# Mutating an antibody Fv against a DUF721 protein

The target is a DUF721 domain-containing protein from a Bacteroidota bacterium.

Target sequence: MMKRSNDRHMSEAVKEMLRNLGLEQKLLQVKLINSWEKVMGKTVANRTTDLLVSDKKLFVSLSSASLRQELFSVRNEICEKLNQEVGEDVISEVIFR

Starting Fv, with heavy (HC) and light (LC) chains each numbered sequentially: VH: EVQLVESGGGLVQPGGSLRLSCAASGFTISNQHLHWVRQAPGKGLEWVGWINAEVGGTDYADSVKGRFTISADTSKNTAYLQMNSLRAEDTAVYYCARDDVYIDYWGQGTLVTVSS VL: DIQMTQSPSSLSASVGDRVTITCRASQDIYKYLAWYQQKPGKAPKLLIYSASNLASGVPSRFSGSGSGTDFTLTISSLQPEDFATYYCQQYFNTPWTFGQGTKVEIK

A model of the two together, with the target as the first chain:
């Protein structure tokens, strides 16, 4: 009977750990989004209409087609700088839409 | 054809006020940012400020904050630069410029002279 | 504020010469750099945007390169109408700032 009690405690501890990891990932995503203006400057921030992190991708909506073309050419540099600002590898890719 | 026509420049004494106009044609300012950039005689270009005509957001260079105000009247397709507490160092040609991320069109400028 | 430093302040050249002007930003501005040409008594005219993209109607003898902090404008074969003052300008963050200008004069 002691084995079953230990198994339940292990399962509950694993569930709480997974919940905490999920909360940490969401907090890191928020930190990354809040870093957008600092990293990209006010010119880009003033033309950004939406930011969303999903599946380690940052989706960026812009009000300017010409700005979208410019940022696409440096999208890997943007990804690196955003992760550096947060201090963690939160995203692997930046997607412009 | 895209055009920006500045007007309202002239001679004014220190401490005085002046309002510049920038009349736009060939595009609608409500979809654009408009800039004021000035050039003192024989000197380089200095950014003064900008307006997002759609939402009315503005920003200014430190040298003019609190003295200059940028506004827009989208029904007249016109931006304005209100200059108060003018100083001799404000003497310059003032350009209006269009921005869709980067400045792509400039007006011909209007001269403001601040002198006793 | 982001400071833009142009070099040289002036140069003398002959028609047909290759001309190179440099611009250095005090911090990383990615490719958010434009080049303008200004003739006496005239408004500036856009030549290059995004460091290397040629503006519409600008002759192909003009080219731009660079990213980050170091940028170059090149005129491959100088023409009589190219004698003017050239300005770089960063549009990464406010206040927008210009280089001090480079005057290109006939030799």
């Amino acid at each position: 009977m002691m084995k079953r009690s230990n198994d339940r405690h292990m399962s509950e501890a694993v569930k709480e750990m997974l919940r905490n990891l999920g909360l940490e990932q969401k907090l890191l995503q928020v930190k990354l989004i809040n870093s957008w203006e600092k990293v990209m400057g006010k010119t880009v921030a003033n033309r950004t209409t939406d930011l969303l992190v999903s599946d380690k991708k940052l989706f960026v909506s812009l009000s300017s087609a010409s700005l979208r073309q410019e940022l696409f050419s440096v999208r890997n540099e943007i990804c690196e700088k955003l992760n550096q600002e947060v201090g963690e590898d939160v995203i692997s890719e930046v997607i412009f839409r | 054809e895209v055009q920006l026509v500045e007007s309202g420049g002239g001679l004014v004494q220190p401490g005085g006020s002046l309002r510049l106009s920038c009349a736009a044609s060939g595009f609608t300012i409500s979809n654009q940012h408009l800039h004021w950039v000035r050039q003192a005689p024989g000197k380089g270009l200095e950014w003064v400020g900008w307006i997002n005509a759609e939402v009315g957001g503005t920003d200014y260079a430190d040298s003019v904050k609190g003295r200059f105000t940028i506004s827009a009247d989208t029904s007249k397709n016109t931006a304005y630069l209100q200059m108060n507490s003018l100083r001799a160092e404000d003497t310059a040609v003032y350009y209006c410029a269009r921005d869709d991320v980067y400045i792509d069109y400039w007006g011909q400028g209007t001269l403001v002279t601040v002198s006793s | 504020d982001i400071q833009m430093t142009q070099s040289p302040s002036s140069l003398s050249a002959s028609v047909g010469d290759r001309v190179t002007i440099t611009c250095r930003a005090s911090q990383d501005i990615y490719k958010y750099l434009a080049w303008y040409q200004q003739k006496p008594g005239k408004a500036p005219k856009l030549l290059i945007y995004s460091a290397s993209n040629l503006a519409s109607g600008v002759p192909s003898r003009f080219s731009g390169s660079g990213s980050g902090t170091d940028f170059t404008l090149t005129i491959s074969s100088l023409q009589p109408e190219d004698f003017a003052t050239y300005y770089c300008q960063q549009y990464f963050n406010t206040p927008w700032t210009f280089g001090q200008g480079t005057k290109v004069e006939i030799k």

All structures and binding effects here come from computation, not measurement.

1. The opening round pairs HC Y102H with LC N93S. HC Y102 only grazes target E70, while LC N93 lies against target G41 and hydrogen-bonds to the backbone of K42. If the pair is tested, it is predicted to come out behind the starting design. The variant has no reliable pose to inspect. Serine may be too short to keep the backbone bond, but either mutation could be responsible.

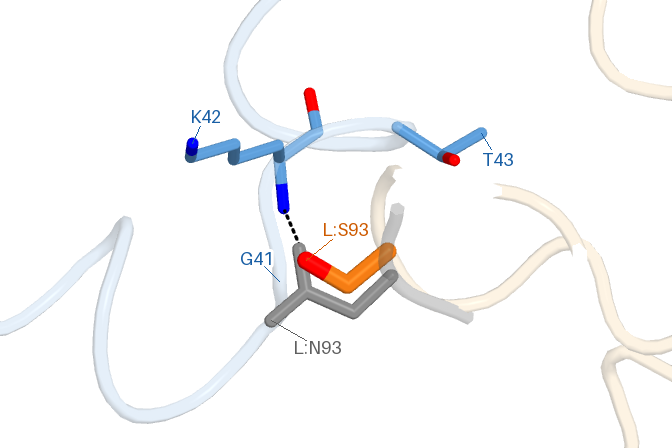
LC N93S beside target G41, K42 and T43, with the old side chain gray, the new one orange and target residues blue. Throughout, dashed lines are the polar contacts of just the one model drawn; the discussion ignores those that don't recur across predictions.

2. HC D100T replaces an aspartate whose backbone hydrogen-bonds to target S66. With this mutation, the binder is expected to bind about as tightly, and the starting design stays. The threonine makes no stable contact, and the LC loses contacts with target E70 and L71. Apparently this acid contributes little.

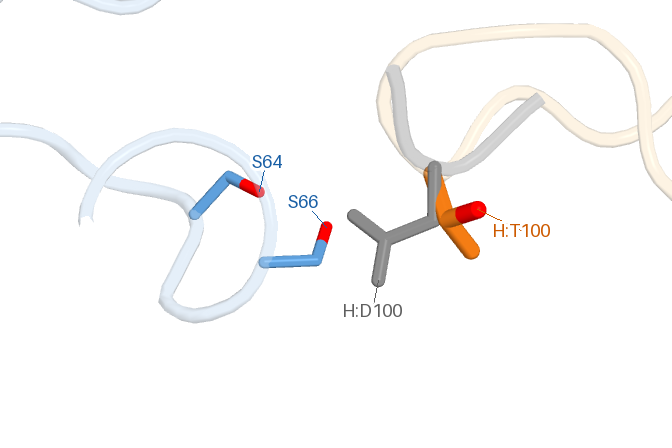
HC D100T near target S64 and S66.

3. HC D59Y comes with LC N93L. HC D59 forms a salt bridge with target K42, and LC N93 bonds to that lysine's backbone. The pair may render the binder less potent than the starting design, the prediction says. No trustworthy pose emerges. Both mutations remove a polar partner of K42, a plausible cost that I cannot divide between them.

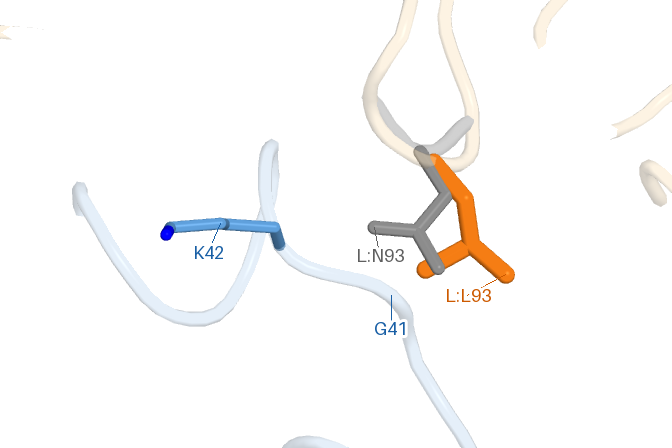
LC N93L, overlaid on the earlier design's pose, near target G41 and K42.

4. Next are HC I29V and LC Y32F. HC I29 has no lasting target contact, while LC Y32 rests on target V44 and L71. I'd call the pair a big predicted winner, and it becomes the best design so far. HC V29 stays off the target, but LC F32 now touches L67 and E70 as well as V44 and L71. Shedding the hydroxyl probably suits this largely hydrophobic patch, although an indirect effect of the valine remains possible. The gain comes despite LC D28 approaching the like-charged target E77.

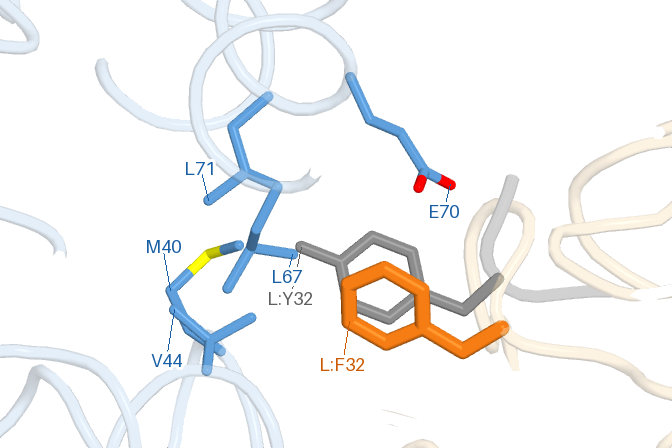
LC Y32F among target M40, V44, L67, E70 and L71.

5. LC F92M changes a residue that covers target M40 and G41 and makes backbone-to-backbone hydrogen bonds with K42 and T43. Carrying it, the binder is essentially unchanged in modelled binding, so the phenylalanine stays. Methionine preserves those contacts, and LC Y30 picks up a hydrogen bond to the backbone of target V39. A flexible hydrophobic side chain seems able to stand in for the ring.

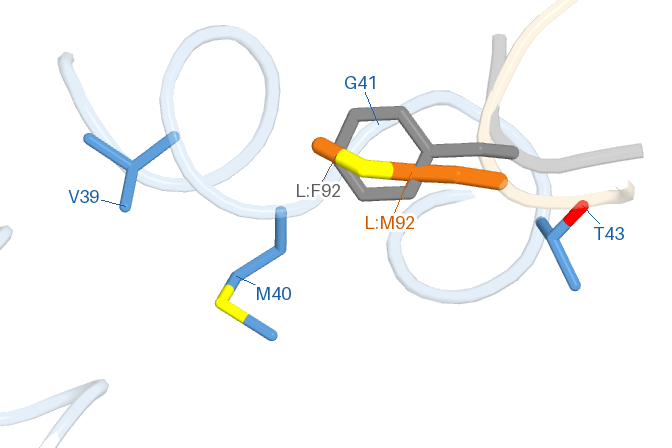
LC F92M beside target V39, M40, G41 and T43.

6. This round combines HC V101Q and LC F92Q. In the best design so far, HC V101 leans on target R47, and LC F92 covers M40 and G41. Bottom line on the pair: much poorer predicted binding. The pose is too uncertain to read. Putting polar amides at two hydrophobic contacts probably costs packing, though neither mutation is tested alone.

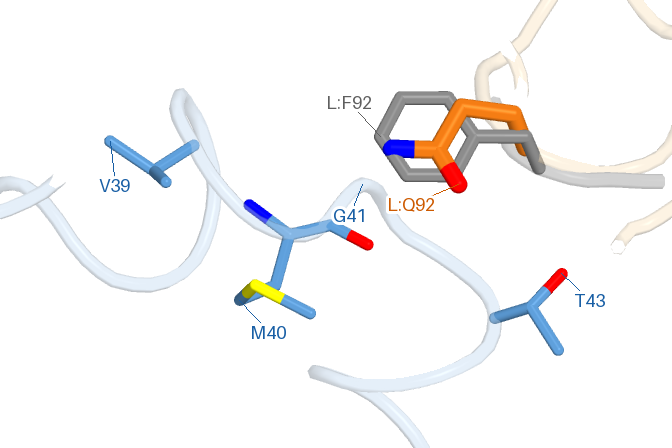
LC F92Q, overlaid on the earlier design's pose, near target M40, G41 and T43.

7. HC D59E lengthens the acid paired with target K42, and HC D100Q replaces a residue that now just brushes target R47. If tested, the pair should come out level with the best design so far, and it is not kept. HC E59 retains the salt bridge and also lies along K42, while HC Q100 only skims R47 and S66. LC N93 loses its contact with target G41. Position 59 appears to accept either acid.

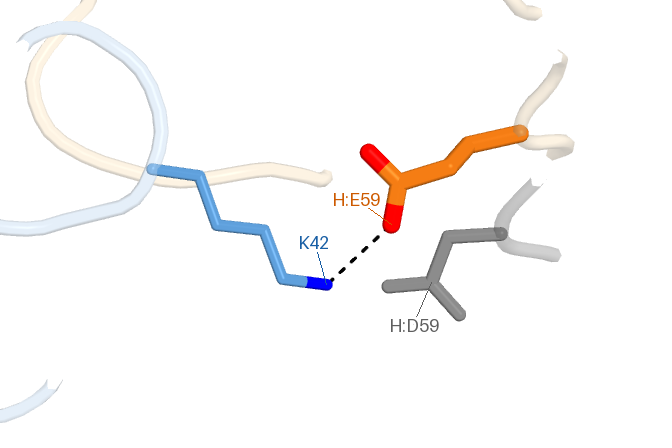
HC D59E beside target K42.

8. LC S50G removes a small side chain that sits against target E70. With it, the binder is expected to bind about as tightly, so serine remains. Glycine hardly reaches E70, while LC Y30 gains a bond to the target V39 backbone and LC N93 settles against K42. Either the serine contact is worth little or these gains offset its loss.

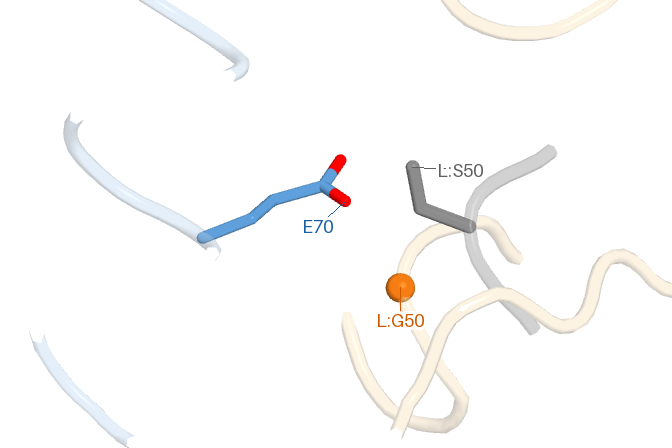
LC S50G near target E70.

9. HC D59W puts a large aromatic in place of the acid that bridges to target K42. By prediction, this may render the binder less potent than the best design so far. The tryptophan lies against K42 and N46, and LC T94 also meets K42, but the salt bridge is gone. Added packing apparently cannot replace the charge, which fits the tolerated glutamate of round 7 and the setback involving tyrosine in round 3.

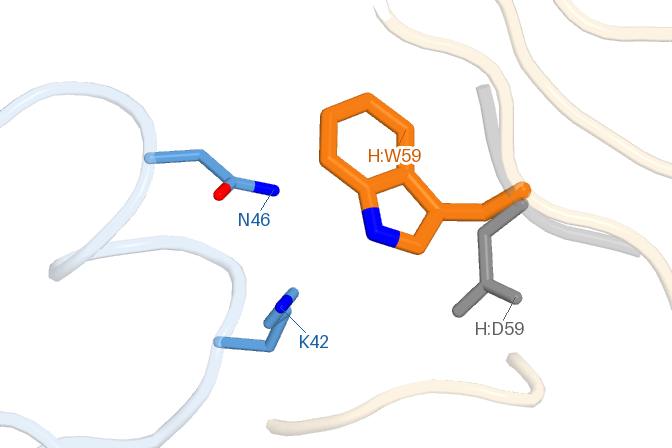
HC D59W near target K42 and N46, with the old binder overlaid on the new pose.

10. LC F32S is combined with LC Y91L. LC F32 contacts target V44, L67, E70 and L71, and the backbone of LC Y91 hydrogen-bonds to target T43. I'd call this pair a heavy loser in predicted binding. There is no dependable pose. Serine could hardly fill the space of the phenyl ring, but the loss of the second aromatic may matter too.

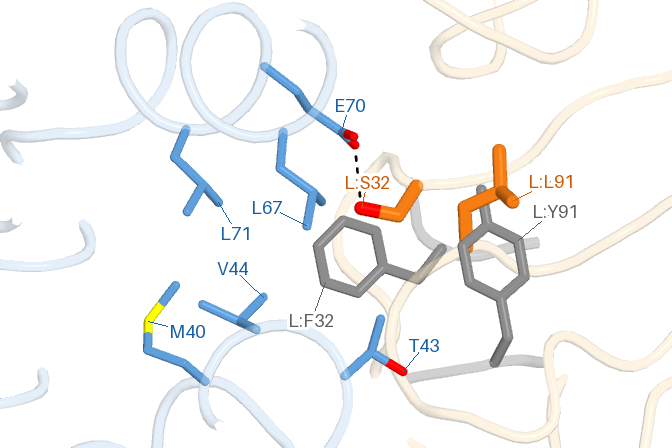
LC F32S and LC Y91L near target T43, V44, L67, E70 and L71.

11. HC H33Y arrives with LC Y30F. HC H33 touches and hydrogen-bonds to target R47, and LC Y30 lies across target M40, V74, E77 and K81. Carrying both, the binder is improved in modelled binding and becomes the best design so far. HC Y33 gives up the bond to R47 but rests against both N46 and R47, and LC F30 adds I78 to its contacts. Broader packing could explain the gain at either site, so the credit belongs to the pair.

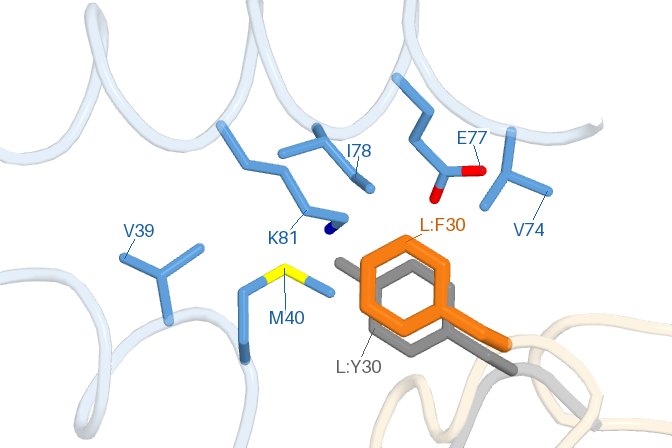
LC Y30F among target M40, V74, E77, I78 and K81.

12. LC F30Y and LC F92Y add a hydroxyl to each of two rings. LC F30 spans target M40, V74, E77, I78 and K81, while LC F92 covers M40 and G41. Bottom line on these two: far poorer computed binding. Both tyrosines hydrogen-bond to the backbone of target V39, and LC Y92 retains the earlier contacts, but LC Y30 loses M40, V74 and I78. The new bonds seem a poor exchange for hydrophobic packing, though the two effects are not separated.

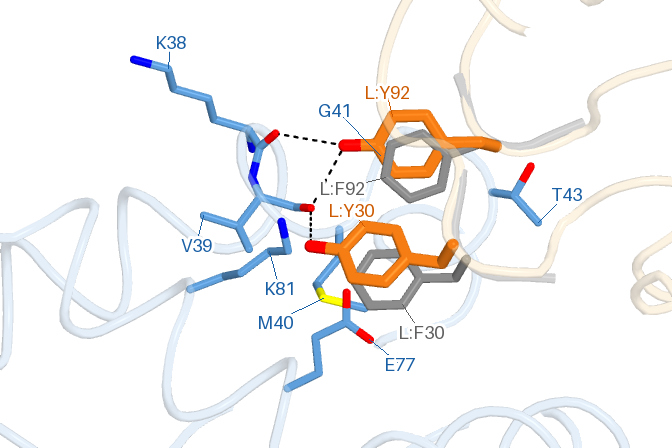
LC F30Y and LC F92Y near target V39, M40, G41, E77 and K81.

13. LC F30L and LC F92P alter the same two rings, which share target M40. If tested, this pair should fall far behind the best design so far. The leucine reaches only K81. The proline loses M40, G41 and the backbone bond to T43, keeping only the bond to K42, and LC F32 comes away from target V44 and L67. Smaller side chains and proline's missing backbone NH probably loosen the whole patch.

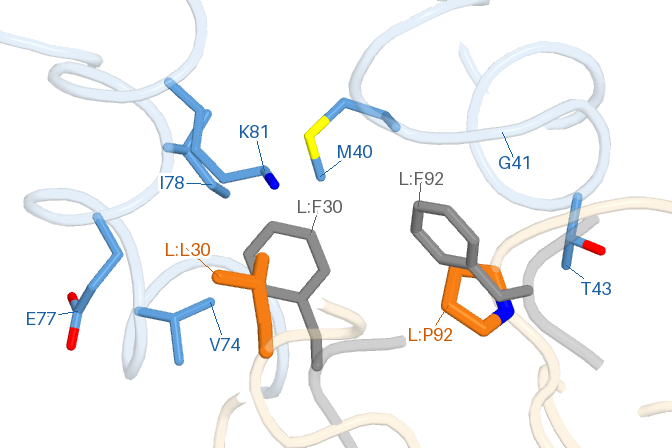
LC F30L and LC F92P near target M40, G41, T43, V74 and K81.

14. LC T94D changes a threonine that rests against target K42. With this mutation, the binder is expected to bind more tightly, making it the best design so far. The aspartate still touches K42, and LC N93 loses its contact with G41. No new salt bridge appears, so the contacts do not explain the gain. General attraction between the acid and the lysine is my best guess.

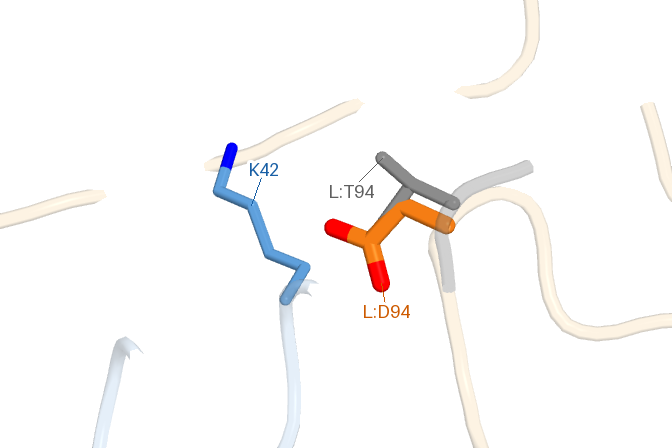
LC T94D beside target K42.

15. LC F30R swaps the ring spanning target M40, V74, E77, I78 and K81 for a positive side chain. It may render the binder less potent, going by the prediction, and is not kept. The arginine bonds to the V39 backbone, but of the old contacts it keeps only the like-charged K81. LC S50 gains a hydrogen bond to target E70, while LC D28 loses its salt bridge to K81 and LC F32 loses L67 and L71. Repulsion and lost packing are the likely costs.

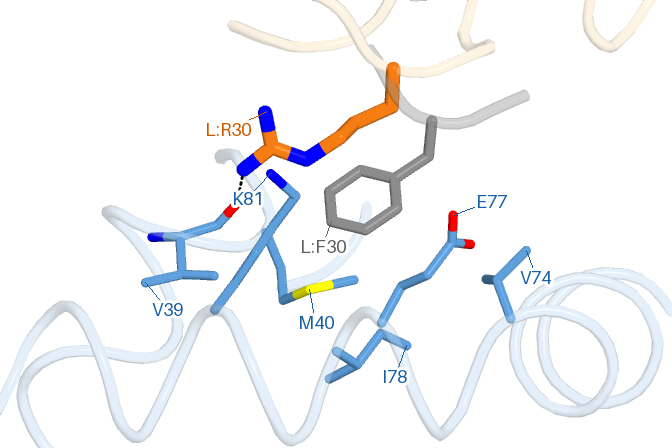
LC F30R near target V39, M40, V74, E77, I78 and K81.

The best design overall is that of round 14, carrying HC I29V and H33Y with LC Y30F, Y32F and T94D. It has a confidently modelled interface and is predicted to bind far better than the start.

Final sequence: VH: EVQLVESGGGLVQPGGSLRLSCAASGFTVSNQYLHWVRQAPGKGLEWVGWINAEVGGTDYADSVKGRFTISADTSKNTAYLQMNSLRAEDTAVYYCARDDVYIDYWGQGTLVTVSS VL: DIQMTQSPSSLSASVGDRVTITCRASQDIFKFLAWYQQKPGKAPKLLIYSASNLASGVPSRFSGSGSGTDFTLTISSLQPEDFATYYCQQYFNDPWTFGQGTKVEIK

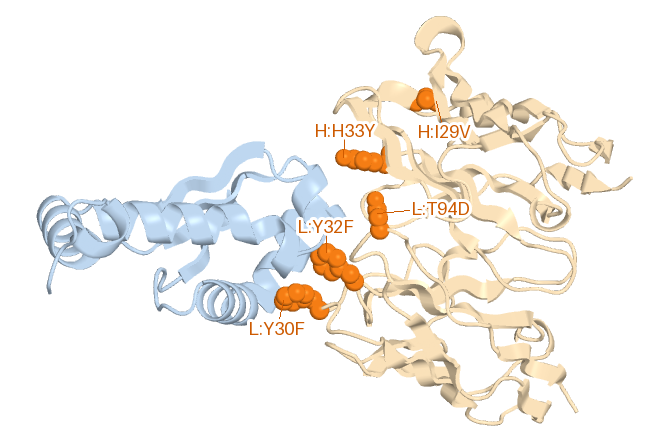
The final complex, with the target pale blue, the binder pale orange and side chains that differ from the start as orange spheres.

The predictions favor a hydrophobic LC surface with acids around it. Phenylalanine suits LC 30, against target M40, V74 and I78, and LC 32, against target V44, L67 and L71. LC 92 takes phenylalanine or methionine over target M40 and G41. The backbones of LC 91 and 92 and the side chains of LC N93 and W96 hold target K42 and T43 with hydrogen bonds.

Target K42 favors an acid at HC 59 and aspartate at LC 94. The best design also pairs HC D99 with target R47 and LC D28 with K81, though neither was varied, and rests HC Y33 on N46 and R47 and HC V101 on L67. HC 100 and LC 50 tolerate the changes tried.

The predictions argue against aromatics at HC 59 and a positive charge at LC 30. They also disfavor trading the rings at LC 30, 32 and 92 for polar or much smaller residues, although most of that evidence comes from paired mutations.